# Nanobody substitutions against a halobacterial DUF7344 protein

The surface this nanobody covers is mostly helical, formed largely by segments near the two ends of the target chain, and it mixes hydrophobic side chains with polar and charged ones. The target is a DUF7344 domain-containing protein from Halobacteria, possibly one domain of a larger protein.

Target sequence: MPRPQSPTLDVETIHTLLSSGTRRAVLESLRTVDRTTPKELSRQIASSEHNYRTADAGSTTRRSVSIALVHNHLPRLDAHDVVDYRHQDGVVMPGANFDDLESFLERLEHRE

Starting nanobody: EVQLVESGGGLVQAGGSLRLSCVASGISIENHAFAWYRQPPGNERDWVATIEGEELYYADSVKGRFTVSRDNAKNTLYLQMNSLEPEDTATYYCWDFRNDIWGQGTLVTVSS

Co-folded model of the target and the binder:
């Protein structure tokens, strides 16, 4: 096998996945660490809102981010092999399509 | 600061045409990636089209009917929508990839 058997992401799927700031933040986190959890991701994502706003967002913001990660965002990324999300132990790692999606996003963000 | 303002929406008969505009301020549209999304009533936002440099991407549902373009002198993005159908009824948003900024949206209603 000359390369891993990964389903390719089509353009429509790429744009659907990239339309969420939360999903983009998951990609950003996995760029720097090889594994994480929904708890750690929600903490990081809520903290980014703190840097943008004051620190009064509290646990409610983290809780709503965590709910959205577990029930929406991580399953969507996992279904397209962008992440491997093991629901049982909560580990999130880059999947087979992570590099392709991340490279597309970098191209869009770094146009000059 | 960056702002995007969509306009040009309205009520149109099936088979008709509309041209939407997205006026950018605080950023030049030249050399930045922008997209059009739409949100049908009661549903999530769906990707419509992306323009990035000379690259044009379209969702399968709009290929051949919609055309995205830009006018750098007016700092404006356009979405030309032809052969409209009731399924195209939605609020249309433009989105700036680099700054993660959405416009307020403009409502398009296509009557049968």
């Amino acid at each position: 096998m000359p390369r891993p058997q990964s389903p390719t992401l089509d353009v429509e799927t790429i744009h659907t996945l990239l339309s969420s700031g939360t999903r983009r933040a998951v990609l950003e986190s996995l760029r720097t660490v090889d594994r994480t959890t929904p708890k750690e991701l929600s903490r990081q994502i809520a903290s980014s809102e703190h840097n943008y706003r004051t620190a009064d967002a509290g646990s409610t913001t983290r809780r709503s981010v965590s709910i959205a990660l577990v029930h929406n965002h991580l399953p969507r990324l996992d279904a397209h092999d962008v992440v491997d999300y093991r629901h049982q132990d909560g580990v999130v790692m880059p999947g087979a399509n992570f590099d392709d999606l991340e490279s597309f996003l970098e191209r869009l963000e770094h146009r000059e | 600061e960056v702002q995007l303002v969509e306009s040009g929406g309205g009520l149109v008969q099936a088979g008709g045409s509309l041209r939407l505009s997205c006026v950018a301020s605080g950023i030049s549209i030249e050399n930045h990636a922008f997209a059009w999304y739409r949100q049908p009533p009661g549903n999530e936002r769906d990707w419509v089209a992306t323009i990035e440099g000379e690259e044009l991407y379209y969702a399968d549902s709009v290929k051949g009917r919609f055309t995205v373009s830009r006018d750098n002198a007016k700092n404006t993005l356009y979405l030309q929508m032809n052969s409209l159908e009731p399924e195209d009824t939605a609020t249309y948003y433009c989105w700036d990839f680099r700054n993660d900024i959405w416009g307020q949206g403009t409502l398009v209603t296509v009557s049968s």

Every structure and binding outcome described here is computed rather than measured. Residues are numbered sequentially along each chain, not by an antibody scheme. Each trial makes substitutions in the best design so far and is compared with it. CDR1, CDR2 and CDR3 are the binder's variable loops, carried on its framework.

## Trial 1: A59G and F97Y

The binder's Ala59, in CDR2, grazes target Glu12, while its Phe97, in CDR3, rests against target His15 and Leu108. Predicted binding with A59G and F97Y worsens. No reliable pose emerges, so the cost could come from glycine's flexibility, tyrosine's added hydroxyl or both.

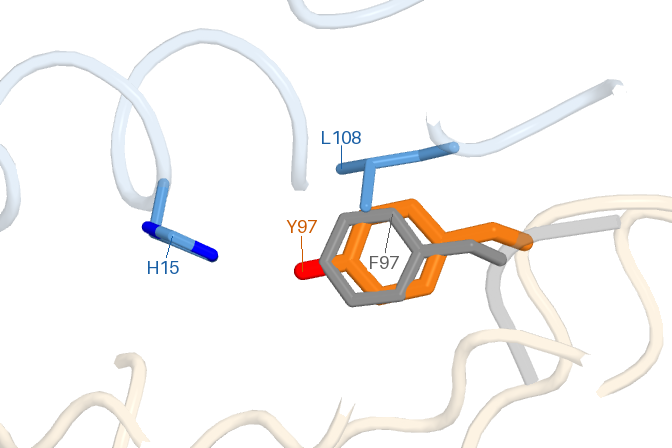
F97Y is shown with the old side chain in gray, the new one in orange, and target His15 and Leu108 in blue. In every panel, a dashed line is a polar contact in that particular model; some don't hold up in repeat predictions, and the text doesn't count them.

## Trial 2: A33L and Y57M

In CDR1, Ala33 touches target Leu108, and in CDR2, Tyr57 lies against target Val11, His15 and Phe104. Together, A33L and Y57M seem to diminish predicted affinity. The binder's placement becomes uncertain. Leucine may crowd the target, but its effect cannot be separated from methionine's.

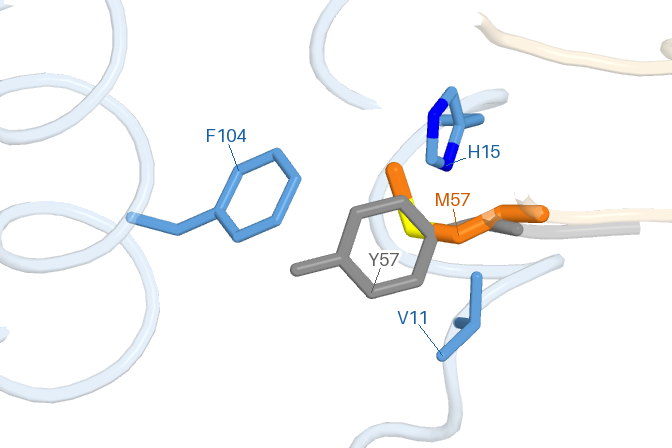
Y57M is shown with target Val11, His15 and Phe104.

## Trial 3: F97L

F97L replaces the binder's ring against target His15 and Leu108 with a smaller, branched hydrocarbon. Relative to the best design so far, it weakens the modelled association. There is no dependable pose, but this lone substitution suggests that hydrophobicity is not enough, and that the ring's size or flatness matters.

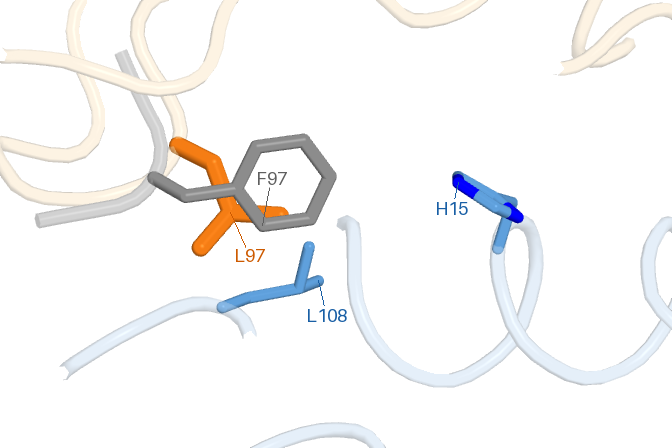
F97L is shown with target His15 and Leu108.

## Trial 4: W95N and F97H

In CDR3, Trp95 leans on target Ser19 and Arg24, and Phe97 on target His15 and Leu108. Computed binding with W95N and F97H worsens. The new contacts are uncertain, though both replacements are smaller and more polar and plausibly bury less nonpolar surface.

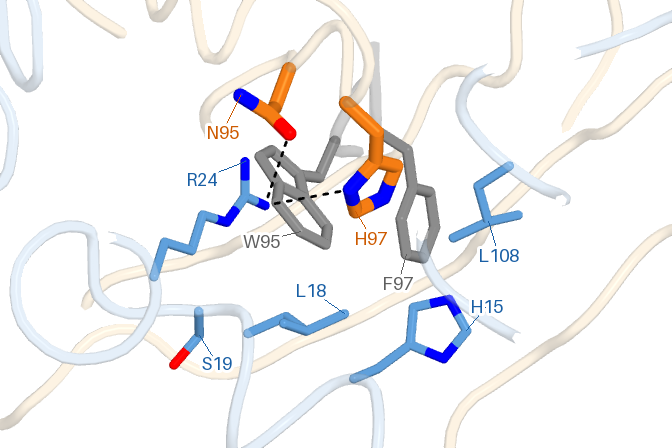
W95N and F97H are shown with target His15, Leu18, Ser19, Arg24 and Leu108.

## Trial 5: R98V

The binder's Arg98, in CDR3, hydrogen bonds to the backbone of target Glu109 and Arg111. R98V appears to lower predicted affinity, and leaves no trustworthy pose. Valine's short side chain cannot donate hydrogen bonds, so the loop probably loses a hold on the target's C-terminal end.

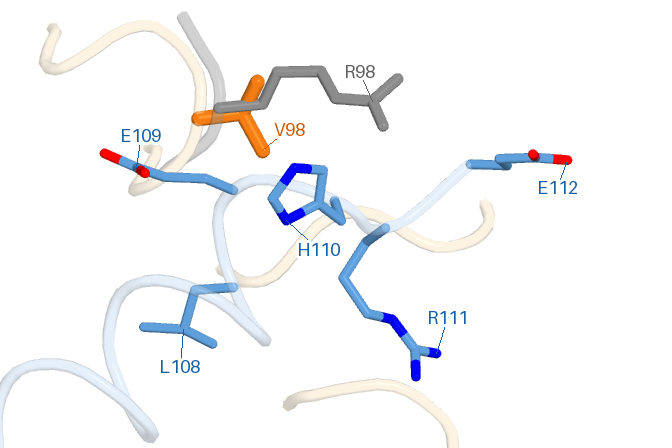
R98V is shown with target Leu108 through Glu112.

## Trial 6: T50S and A59T

In CDR2, Thr50 both touches and hydrogen bonds to target His15, while Ala59 brushes target Glu12. T50S with A59T weakens the computed association. Serine removes a methyl group at one site and threonine adds bulk at the other, but without a settled pose the cause stays open.

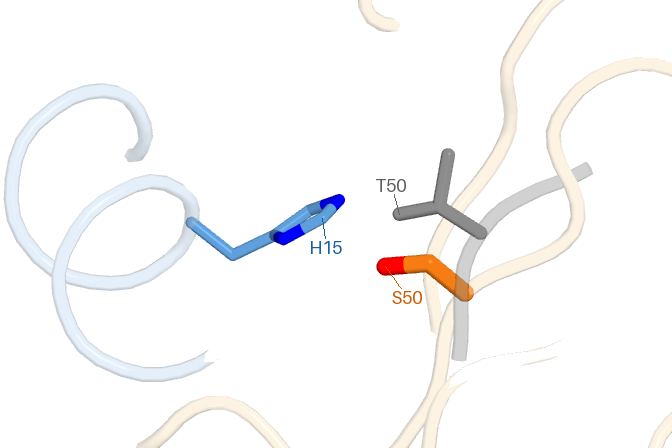
T50S is shown with target His15.

## Trial 7: F97L and R98K

The binder's Phe97 contacts target His15 and Leu108, and its neighbour Arg98 bonds to the target backbone. Predicted binding with F97L and R98K declines, again with no reliable placement. Lysine keeps the positive charge, and since F97L is unfavorable alone, this says little about whether lysine can replace arginine.

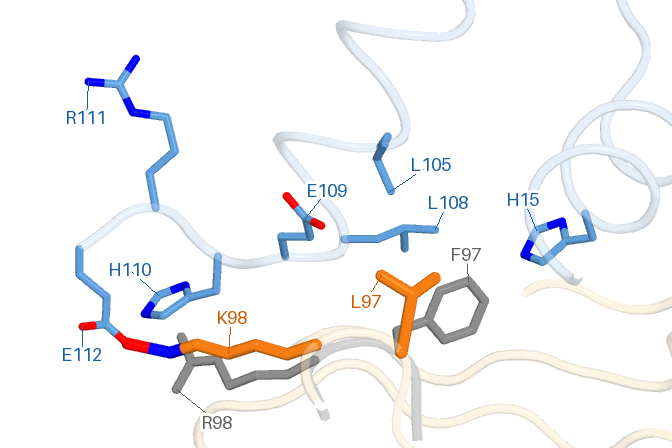
F97L and R98K are shown with target His15, Leu105 and Leu108 through Glu112.

## Trial 8: W95Y and D100I

Both CDR3 positions meet target Arg24: Trp95 lies against it and target Ser19, while Asp100 forms a salt bridge with it. W95Y with D100I seems to enhance predicted affinity greatly, and both are carried forward.

The binder's Tyr95 now touches and hydrogen bonds to target Arg24, whereas its Ile100 only grazes target Glu109. Elsewhere, framework Glu44 bonds to target Asn72, the backbone of framework Arg45 bonds to target Ser19, and binder Phe97 reaches target Leu105. A slimmer ring tipped with a hydroxyl may seat the loop better, though neither substitution is tested alone. Giving up a salt bridge can cost little, since water competes for both charges.

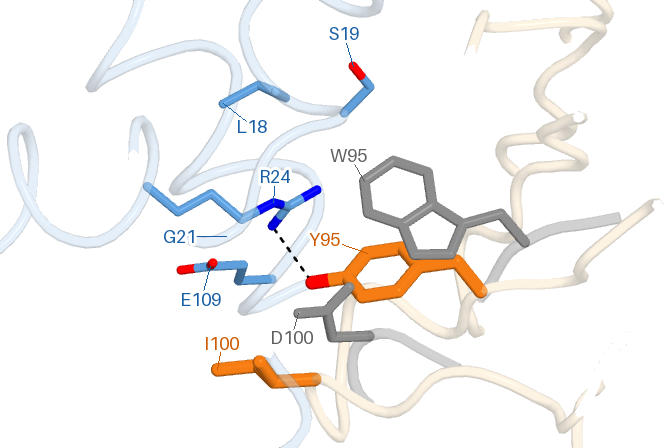
W95Y and D100I are shown with target Leu18, Ser19, Gly21, Arg24 and Glu109.

## Trial 9: A59E and I100M

The binder's Ala59 and Ile100 lightly touch target Glu12 and Glu109, respectively. Relative to the best design so far, A59E with I100M sharply weakens the modelled association. Binder Glu59 puts a negative charge beside target Glu12, Met100 only skims target Glu109 and Arg111, and framework Trp102 loses target Ala55. Charge repulsion is a likely contributor, although methionine may share the blame.

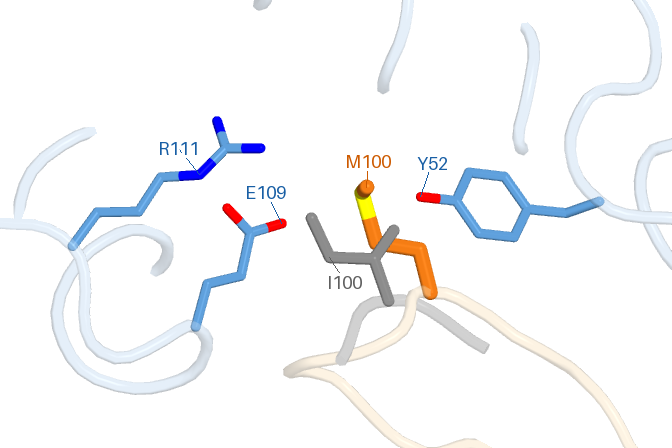
I100M is shown with target Tyr52, Glu109 and Arg111.

## Trial 10: A33G

A33G removes the methyl group from the binder's Ala33, which sits against target Leu108. Predicted binding improves, and the substitution is kept.

The pose shifts, and Gly33 makes a backbone-to-backbone hydrogen bond with target Leu108. Binder His32, Tyr37 and Tyr57 gain contacts with target Glu109, His15 and Phe104, respectively. The two framework bonds gained in trial 8 disappear, as does the packing of binder Tyr95 against target Arg24. Removing the side chain probably lets the two backbones approach closely enough to bond.

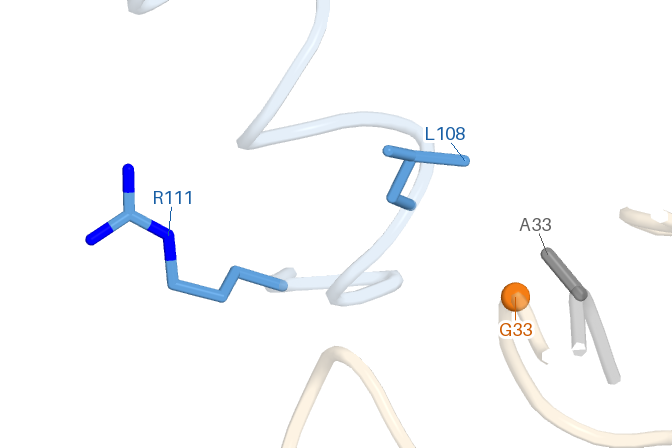
A33G is shown with target Leu108 and Arg111.

## Trial 11: Y57E and Y95I

The binder's Tyr57 now touches target Val11 and Phe104 and hydrogen bonds to target Arg107. Its Tyr95 bonds to target Arg24 and the backbone of target Leu18. Y57E with Y95I appears to diminish computed affinity severely. No credible pose remains, but losing both tyrosines presumably costs packing and hydrogen bonds at separate parts of the interface.

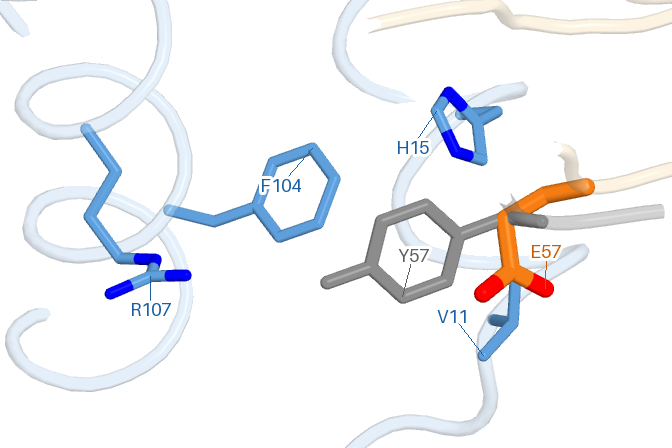
Y57E is shown with target Val11, His15, Phe104 and Arg107.

## Trial 12: I101L

Ile101, in CDR3, makes only glancing contact with target Arg53. I101L leaves the predicted association essentially unaltered and is not kept. Leucine finds no consistent partner, while binder Arg98 gains a bond to the backbone of target Glu109. This peripheral side chain probably contributes little.

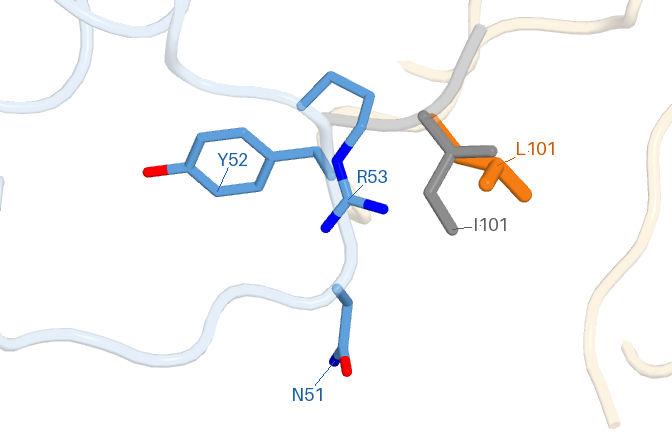
I101L is shown with target Asn51, Tyr52 and Arg53.

## Trial 13: Y57E

Y57E alone replaces the binder's tyrosine against target Val11, Phe104 and Arg107. Modelled binding worsens. Glutamate merely brushes target Val11 and forms no salt bridge with target Arg107, which also loses its contact with binder Glu52. A charged group probably suits this largely hydrophobic patch poorly, even with an opposite charge nearby.

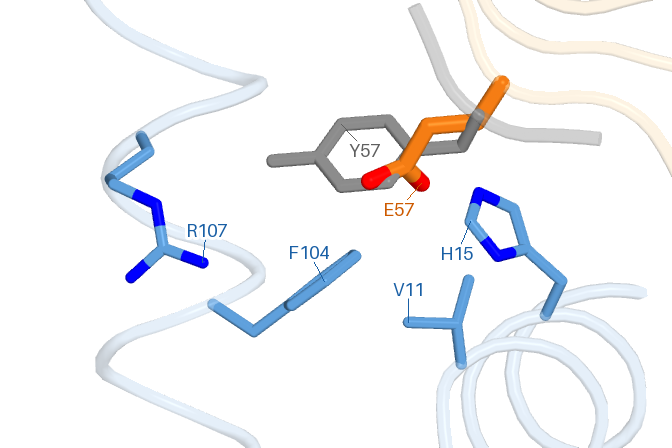
Y57E is shown beside target Val11, His15, Phe104 and Arg107.

## Trial 14: E30R and N31T

In CDR1, Glu30 has no lasting target contact and Asn31 just reaches target His110. E30R with N31T seems to leave predicted affinity about intact, and neither is carried forward. The new residues engage as little as the old, although binder Arg98 gains a bond to the backbone of target Glu109. The charge reversal is probably tolerated because it lies outside the interface.

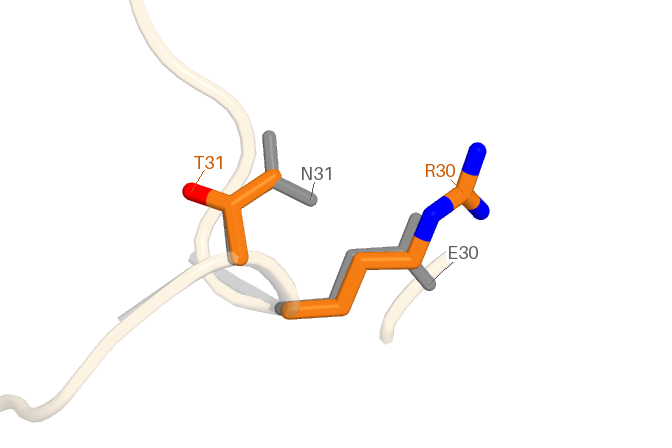
E30R and N31T are shown with no target residue near enough to draw.

## Trial 15: G33Y and Y95W

The binder's Gly33 bonds to the backbone of target Leu108, and its Tyr95 to target Leu18 and Arg24. Compared with the best design so far, G33Y with Y95W greatly weakens the computed association, and the pose becomes unreliable. A ring at binder position 33 could hold the backbones apart, and tryptophan lacks tyrosine's hydroxyl. Either or both may be responsible.

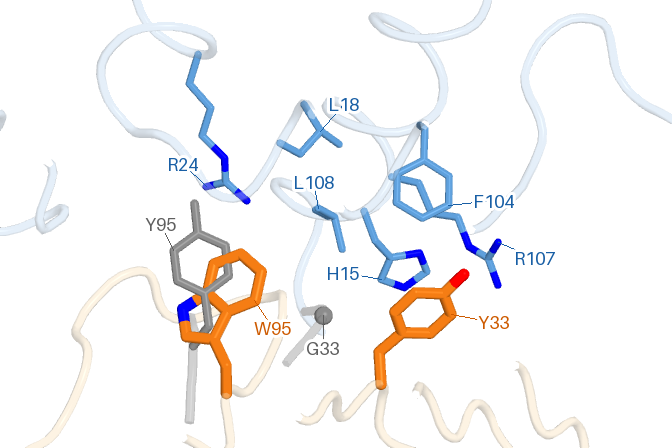
G33Y and Y95W are shown with target His15, Leu18, Arg24, Phe104, Arg107 and Leu108.

## Trial 16: F97Y and I100L

The binder's Phe97 nestles among target His15, Leu18 and Leu108, with a backbone hydrogen bond to target Arg24. Its Ile100 lies against target Arg24 and Arg53. Predicted binding with F97Y and I100L worsens.

Leucine preserves isoleucine's contacts. Tyr97 keeps the backbone bond but packs only against target Leu108, while binder Tyr37 loses its packing with target His15 and binder Tyr95 its bond to target Leu18. This hints that the extra hydroxyl disturbs a snug site, consistent with trial 1, though F97Y is never isolated.

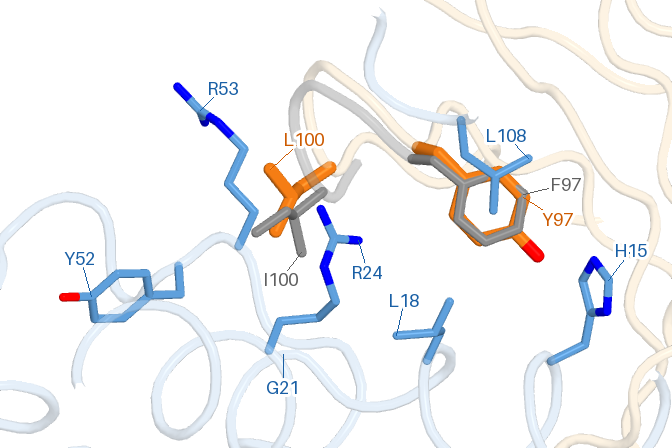
F97Y and I100L are shown with target His15, Leu18, Arg24, Arg53 and Leu108.

## Trial 17: E52D and I100R

Glu52, in CDR2, rests on target Arg107 and Leu108, and binder Ile100 on target Arg24 and Arg53. E52D with I100R seems to reduce modelled affinity steeply.

Yet salt bridges appear: binder Asp52 and Glu55 pair with target Arg107, and binder Arg100 with target Glu28 and Glu109. Arg100 also approaches the like-charged target Arg31. Binder Tyr37 and Phe97 stop packing against target His15, and binder Tyr95 loses its bond to target Leu18. The new charge pairs, and some new packing elsewhere, apparently cannot repay the disruption at the centre.

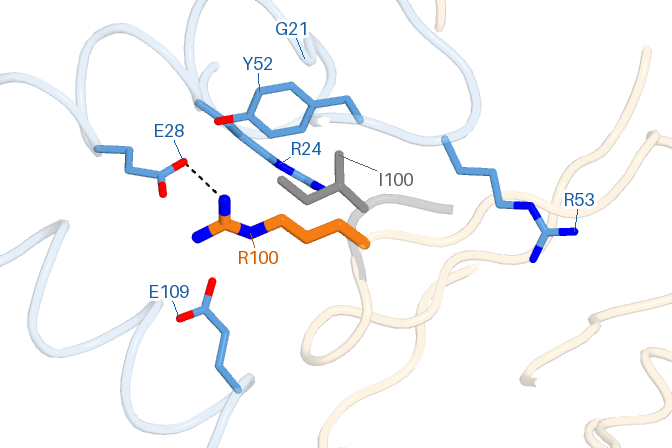
I100R is shown with target Gly21, Arg24, Glu28, Tyr52, Arg53 and Glu109.

## Trial 18: T50S and Y95V

The binder's Thr50 touches and bonds to target His15, while its Tyr95 links target Leu18 and Arg24. T50S with Y95V makes the predicted association much weaker. Serine retains threonine's contacts, but valine has no stable partner, and binder His32, Tyr37 and Tyr57 also lose interactions. The missing tyrosine is the likelier cause, though the pairing prevents proof.

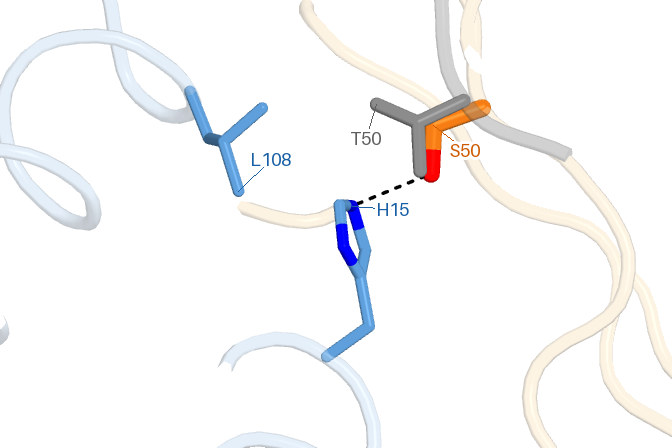
T50S is shown with target His15 and Leu108.

## Trial 19: N31T and Y57M

The binder's Asn31 grazes target His110, and its Tyr57 meets target Val11, Phe104 and Arg107. Computed binding with N31T and Y57M improves, and both are kept.

The backbone of Thr31 hydrogen bonds to target His110, and Met57 retains only the contact with target Phe104. Binder His32 and Glu52 also engage target His110, and framework Trp47 bonds to target His15. Binder Glu52 and Arg98 give up packing against target Arg107 and Glu109, respectively. Flexible methionine may let the loops settle toward target His110. Each substitution appeared earlier with another partner and brought no gain, so the credit belongs to the pair in this setting.

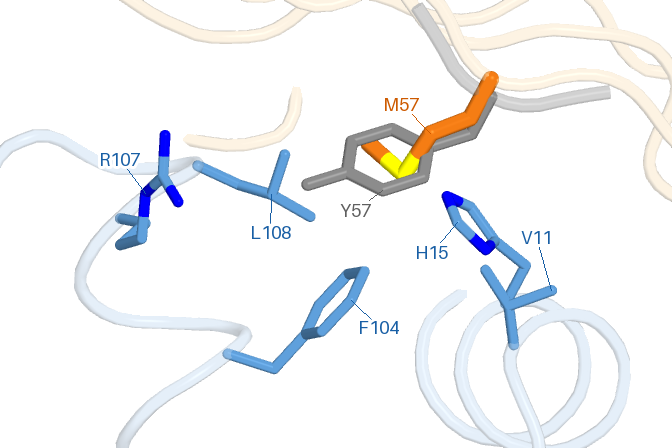
Y57M is shown with target Val11, His15, Phe104, Arg107 and Leu108.

## The resulting design

The best design overall comes from trial 19. It carries N31T, A33G, Y57M, W95Y and D100I, has a confidently modelled interface, and is predicted to bind far better than the starting nanobody.

Final sequence: EVQLVESGGGLVQAGGSLRLSCVASGISIETHGFAWYRQPPGNERDWVATIEGEELMYADSVKGRFTVSRDNAKNTLYLQMNSLEPEDTATYYCYDFRNIIWGQGTLVTVSS

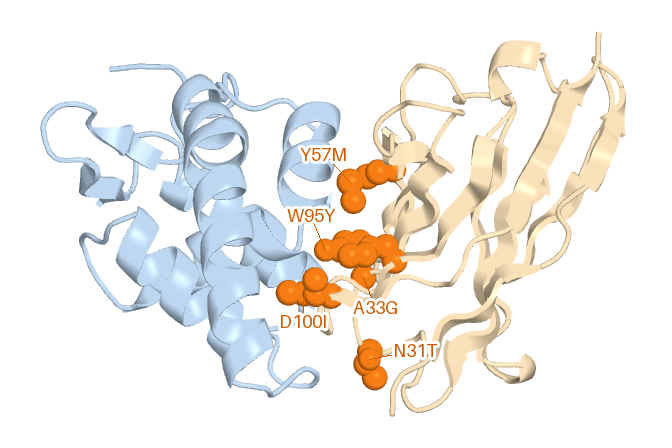
The final complex is shown with the target in pale blue, the binder in pale orange and the changed side chains as orange spheres.

## What this target wants from a binder

The predictions favor an aromatic centre in CDR3: Phe97 against target His15, Leu18 and Leu108, and Tyr95 bonding to target Leu18 and Arg24. Binder Tyr37, Trp47 and Thr50 surround target His15, though the first two are never varied.

Around this centre, they favor glycine at binder position 33 for a close backbone approach, Arg98 to reach the target backbone, and hydrophobic Ile100 against target Arg24. Binder position 57 appears to need an uncharged side chain that covers target Phe104, with methionine doing best when paired with binder Thr31.

The predictions argue against replacing binder Phe97 or Tyr95, or putting glutamate at binder position 57. Paired substitutions also warn against bulk at binder position 33, extra negative charge near target Glu12, and salt bridges gained at the expense of packing around target His15.